Substitutions in a nanobody against a Penicillium UBC core domain-containing protein

The target was a UBC core domain-containing protein from Penicillium.

Target sequence: MAEGRIEKELNSVTRNPPSEYTATSEKDAFHWAVTMQAPIQTPYEGRALQLSVSFPEAYPFDAPKVAFTSRVYHLNVDAKGEIRLNTLQDKWAPNMNMHETLLSIHKLLIEPNPASPADSEIEKLWKSDREAYNRKAMDTVR

Starting nanobody, numbered sequentially rather than by an antibody scheme: QVQLVESGGGLVQAEGSLRLSCLVSGDGFSTGLVGWYRQAPGKQREFVARILPDGKIKYADSVRGRFTISKDNSKKTLYLQMGSLQPEDTAVYYCRLAALYNYWGQGTQVTVSS

Predicted complex (target, then binder):
């Protein structure tokens, strides 16, 4: 059930690789390692960002867990690397897939969502001094 | 269009029993995940129990051994048999169907008095 769906999704993105990321199984079929090419014209430009994906037993009926394993300073990413994106949370639907989800994360790097801040200190800086926010985002991605 | 209607809630004394029902209209009942969730005042909605399309069942630790989930595909009805009820089980209980989309019922109140 879940394993077969996950394998089909991995094969799809391996056979027709997107330019935004690459994905591989890590320790079993329920875990992916993802390398995402940071979008141009963002503080992360030129960097490869690492993410982990953990699929629940009830996938695709329950949402996958997706987190940055690289250090990322972003309005919608918390200190543990977890991503505040409603389609990973209450708006996940079984007809969604990991390709669409990873593209949504890529877009989130371009367009931070001020309605879903992950950290009050980051939110404060984003609202009060965007240049300082961008500098910190650039400096953190190491 | 999919609709879920819960029934069977009410007021019950501690150690009592209740049986919840959720009637599902529309498609997806037999091929989707069906489950029960609950929300106590001031708390987030929490998982109670679910059945996968292949029949595999899971319970939250707090209800294991006291609650039994079941379904009847011909009646498109999901059930939750709740036994040995405690005041901590007081909550609004919601039915969920996850098929193409997530669908939720309006909820039914369960109140357990000490």

All structures here were computed models, and every binding outcome was a prediction drawn from them, not a measurement.

The first candidate carried Tyr101Glu in the nanobody's CDR3, where the tyrosine lay lightly against target residues Ala93, Pro94 and Asn95. The substitution was predicted to be neutral for binding, and the starting design remained the parent. Glutamate kept the same faint contacts. Since an aromatic ring could give way to an acid with little effect, this position probably made no specific interaction that depended on the ring.

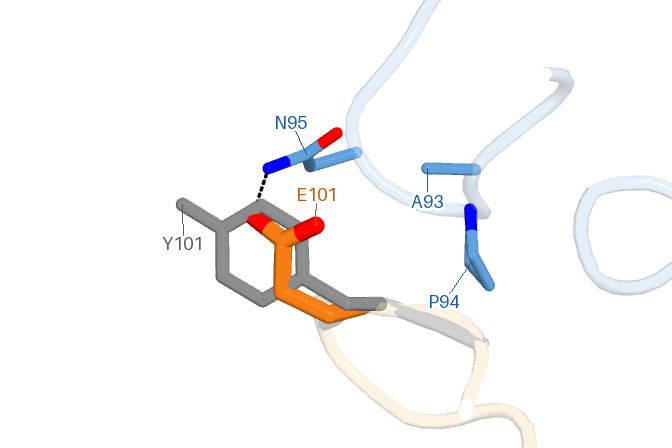
Tyr101Glu beside target Ala93, Pro94 and Asn95, with the old side chain in gray, the new one in orange and target residues in blue. Each close-up shows one of several predicted models, with close polar atoms joined by dashes; some don't hold up in repeat predictions, and the text doesn't count them.

The next candidate carried Arg96Asn, also in CDR3. The arginine formed a salt bridge with target Asp62 and a hydrogen bond to the backbone of target Phe61. The model indicated severely impaired binding, and the parent was kept. The candidate could not be placed reliably on the target, so its contacts were unknown. Asparagine can donate hydrogen bonds, but it is short and uncharged, and it probably could not replace arginine's reach or its pairing with the acid.

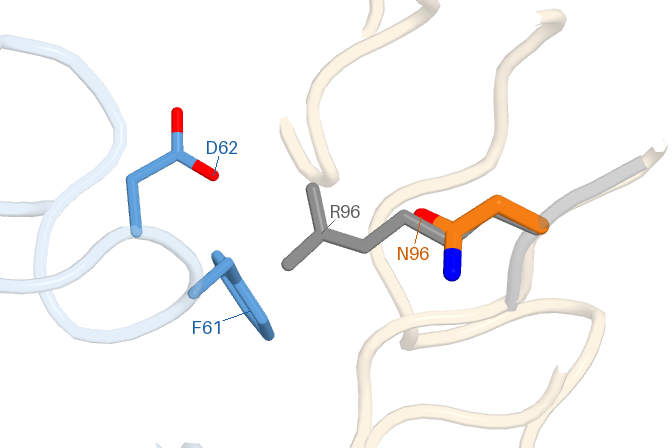
Arg96Asn laid onto the parent's pose, with target Phe61 and Asp62.

Ala99Val enlarged a CDR3 residue that only grazed target Pro94. Introducing it was predicted to raise binding, and this candidate became the parent. Valine stayed in light contact with Pro94 and also reached target Phe61. A compact, branched hydrocarbon plausibly filled a little space between those nonpolar rings, although the contacts remained faint.

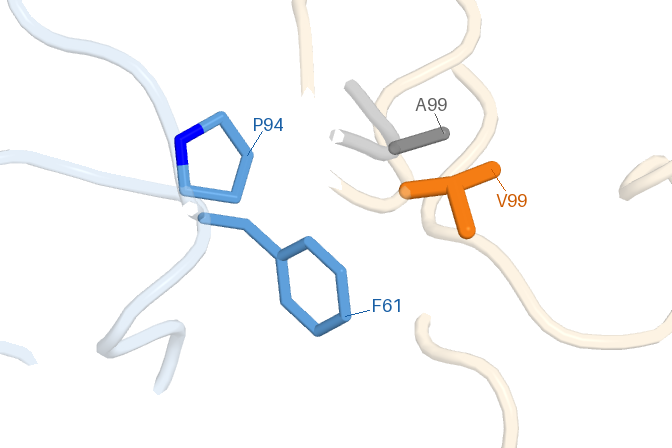
Ala99Val with target Phe61 and Pro94.

Arg50Leu and Val99Ile were then made together. Arg50, in CDR2, formed a salt bridge with target Glu57, while Val99 brushed target Phe61 and Pro94. The pair was predicted to be strongly destabilizing for binding, and neither substitution was kept. No dependable arrangement of the complex emerged. Leucine cannot pair with an acid, which made the loss of Arg50 a reasonable suspect, but the larger isoleucine could also have contributed, and neither was tried alone.

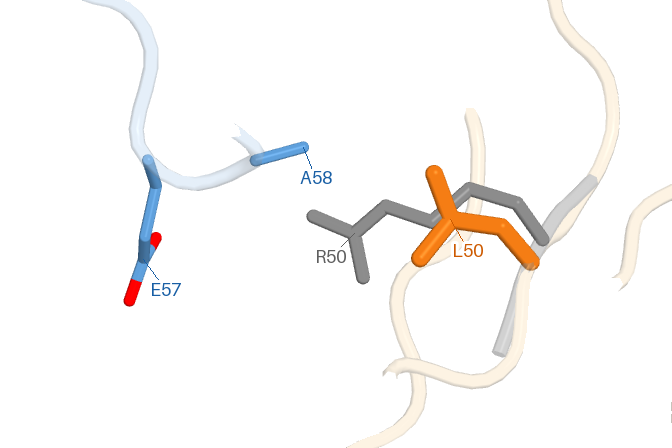
Arg50Leu with target Glu57 and Ala58.

Leu100Trp altered a CDR3 residue that rested against target Asn95 and shared a backbone-to-backbone hydrogen bond with it. Modelled binding was impaired, so the parent stood. Tryptophan preserved both the hydrogen bond and the packing, and the contacts therefore did not explain the decline. A main-chain bond gains nothing directly from a bigger side chain, and the bulky indole may have been harder to accommodate.

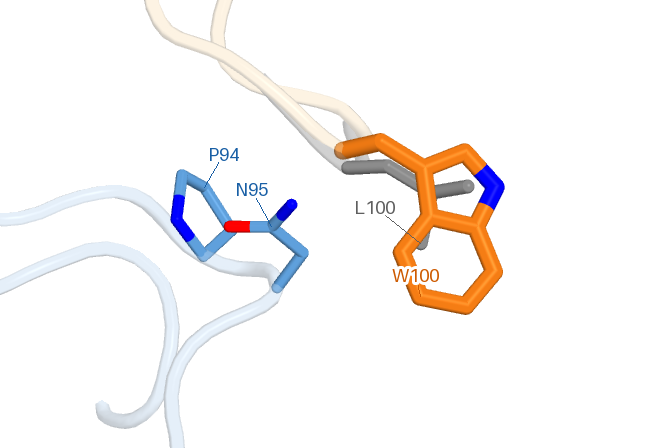
Leu100Trp with target Pro94 and Asn95.

Tyr101Ala returned to a CDR3 tyrosine that, in the current parent, lay firmly against target Asn95. Introducing alanine was predicted to lower binding, and it was not carried forward. The methyl group only skimmed target Ala93 and Pro94, and the packing against Asn95 was gone. Since glutamate had been tolerated in the earlier parent, the position seemed to benefit from some side-chain bulk, though not necessarily an aromatic ring.

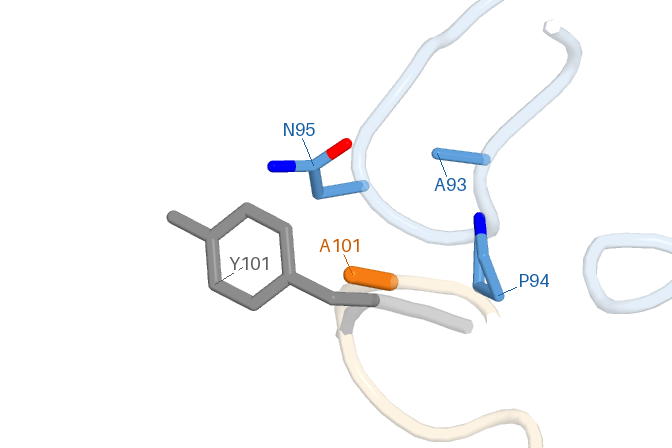
Tyr101Ala with target Ala93, Pro94 and Asn95.

Arg96Tyr again replaced the CDR3 arginine that engaged target Asp62 and the backbone of target Phe61. The predicted verdict was strongly destabilizing, leaving the parent unchanged. The model gave no trustworthy placement for this candidate. Tyrosine offers more length than asparagine and can also donate a hydrogen bond, yet both fared badly. This suggested that the parent relied on arginine's positive charge or its flexible reach.

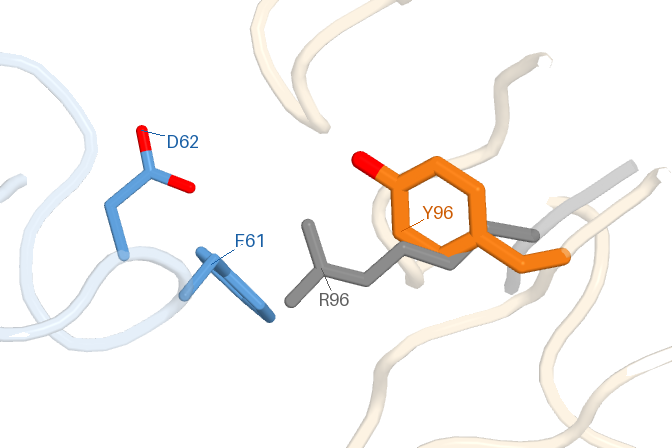
Arg96Tyr with target Phe61 and Asp62.

Val99Met lengthened the CDR3 side chain that lightly touched target Phe61 and Pro94. The model reported impaired binding, and valine was retained. Methionine made the same marginal contacts, so these offered no explanation. One possibility was that a long, flexible chain gave up more freedom on binding without burying much more surface. Valine had now outperformed both a smaller and a longer residue.

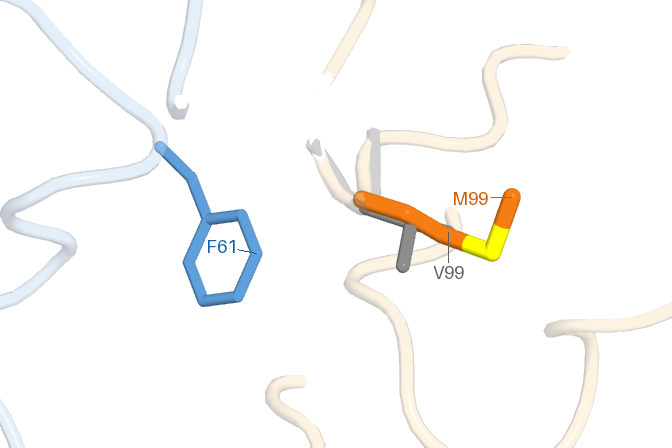
Val99Met with target Phe61.

Another candidate combined Leu33Ser in CDR1 with Tyr101Ile in CDR3. Leu33 sat against target Phe61, and Tyr101 against target Asn95. Introducing the pair was predicted to raise binding, and the candidate became the parent. Serine still lay against Phe61, while isoleucine made only light contact with target Ala93 and Asn95.

The larger differences appeared elsewhere. Nanobody framework residues Tyr37 and Arg45 came to rest against target Asp90, and nanobody Gln44 formed a hydrogen bond with target Ser116. Meanwhile, the salt bridges from nanobody Arg50 to target Glu57 and from nanobody Arg96 to target Asp62 disappeared, as did the packing of nanobody Ala98 against Phe61. The smaller side chains may have let the nanobody settle at a different angle and bring its framework into play. Neither substitution could be credited alone.

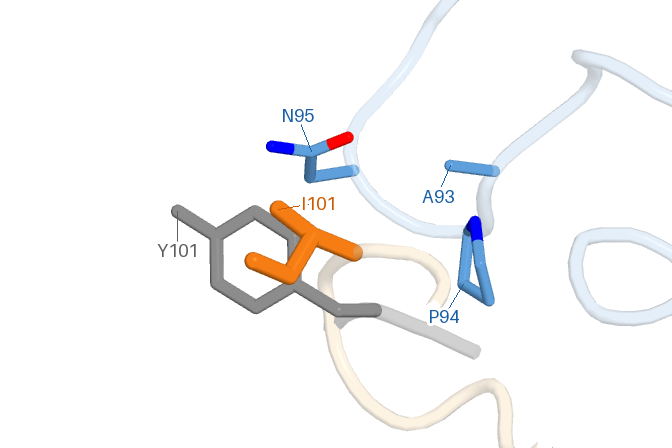
Tyr101Ile with target Ala93, Pro94 and Asn95.

Asn102Lys changed a CDR3 residue that hydrogen-bonded to the backbone of target Trp92 and nestled against target Ala93. It was predicted to be strongly destabilizing for binding, and the parent was kept. The model could not settle on a convincing complex. A short, neutral amide is well suited to meeting a backbone at close range, and the long, charged lysine probably could not reproduce that geometry.

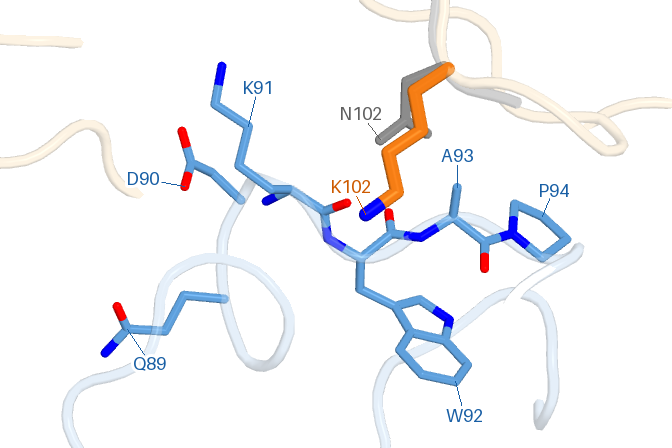
Asn102Lys laid onto the parent's pose, with the target loop from Gln89 to Pro94.

Leu52Val shortened a CDR2 side chain that leaned on target Ala58 and Phe61. The model indicated improved binding, and this candidate became the parent. Valine kept the packing against Phe61 but gave up that against Ala58, so added contact at this position did not account for the gain. The more compact residue may simply have fitted better beside the phenyl ring.

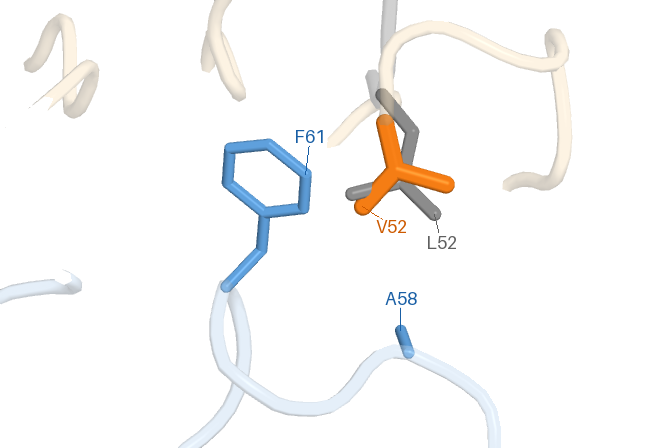
Leu52Val with target Ala58 and Phe61.

Gly32Arg and Asn102Asp were made together. Gly32, in CDR1, was at the edge of contact with target Phe61, while Asn102 held the backbone of target Trp92 and lay against target Ala93. Introducing both was predicted to lower binding sharply, and neither was kept. The candidate's position on the target was too uncertain to interpret. Aspartate resembles asparagine in shape, but its charged side chain cannot donate a hydrogen bond, and arginine in place of glycine could have crowded or reshaped CDR1. The two effects could not be separated.

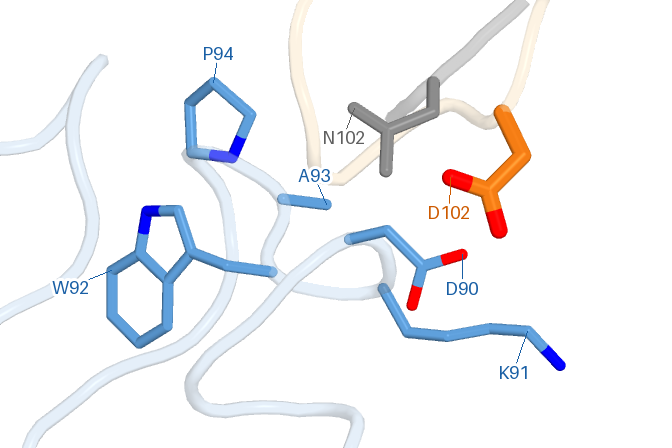
Asn102Asp laid onto the parent's pose, with the target loop from Asp90 to Pro94.

Ser33Asn enlarged the CDR1 residue that sat against target Phe61. The predicted effect was strongly destabilizing, so serine stayed. Asparagine maintained the packing and even added a hydrogen bond to the Phe61 backbone, which left the result unexplained by the contacts. Leucine had occupied this position in earlier parents, but the rearranged interface may have had less room, or burying an amide may have cost more than the bond returned. A new hydrogen bond did not guarantee a better prediction.

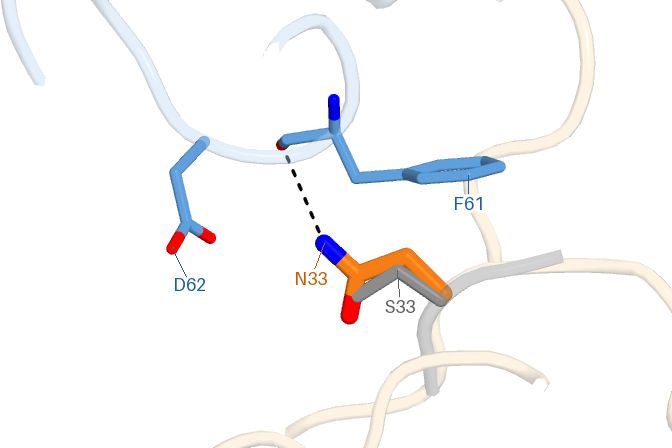
Ser33Asn with target Phe61 and Asp62.

Thr31Ile replaced a CDR1 threonine that had only a glancing contact with target Phe61. Modelled binding was essentially unaltered, and the parent was retained. Isoleucine remained just as peripheral, so its extra hydrophobic surface apparently found little to bury itself against.

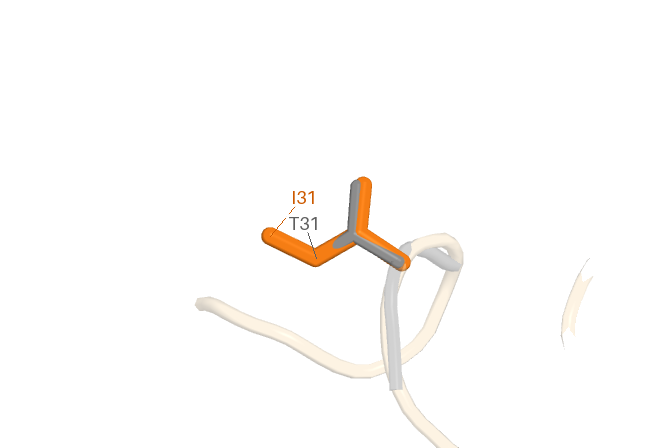
Thr31Ile, with no target residue close enough to be drawn.

Thr31Ala instead trimmed the same threonine at the margin of target Phe61. Introducing it was predicted to leave binding intact, and the parent again stayed. Alanine made a similarly faint contact. With both a larger and a smaller residue tolerated, this side chain appeared to contribute little.

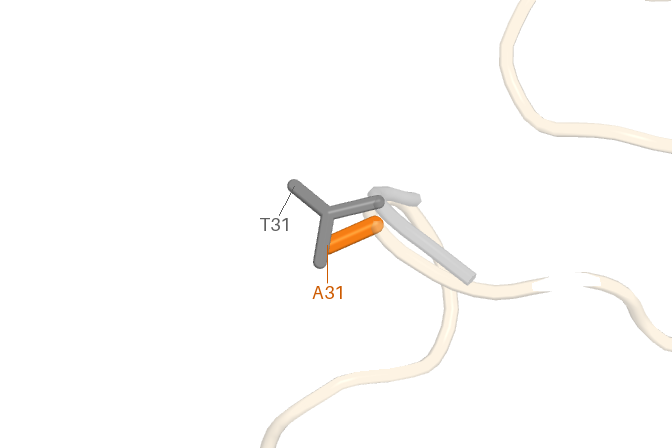
Thr31Ala, with no target residue near enough to be shown.

The best design overall was the parent established by Leu52Val, carrying Leu33Ser, Leu52Val, Ala99Val and Tyr101Ile. It was predicted to bind far better than the starting nanobody, and its interface was modelled with confidence.

Final sequence: QVQLVESGGGLVQAEGSLRLSCLVSGDGFSTGSVGWYRQAPGKQREFVARIVPDGKIKYADSVRGRFTISKDNSKKTLYLQMGSLQPEDTAVYYCRLAVLINYWGQGTQVTVSS

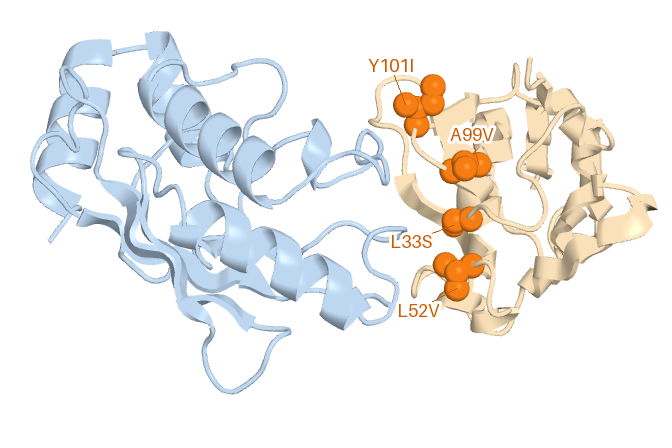
The whole final complex, with the target in pale blue, the nanobody in pale orange and the side chains that differ from the start as orange spheres.

The predictions favored a binder that surrounded target Phe61 with compact side chains, here nanobody Ser33, Val52 and Pro53, and met the target's acidic loop residues with positive charges. In the final model, nanobody Arg50 paired with target Asp62, Lys56 with target Glu57, and framework Arg45 with target Asp90, which also contacted nanobody Tyr37. Nanobody Arg96 was worth keeping as well, although its replacements were tested only before its salt bridge disappeared.

Along the target loop from Trp92 to Asn95, the predictions favored backbone hydrogen bonds and modest bulk in the nanobody's CDR3. That meant the neutral amide of Asn102 at the Trp92 backbone, the main chain of Leu100 at Asn95, a small Ala98 against Pro94, valine at position 99 and something larger than alanine at 101. Nanobody position 31 was permissive. The predictions argued against asparagine at 33, methionine at 99, tryptophan at 100, lysine at 102 and removing the charge at 96, and, less certainly because they were tried only in pairs, against leucine at 50, isoleucine at 99, arginine at 32 and aspartate at 102.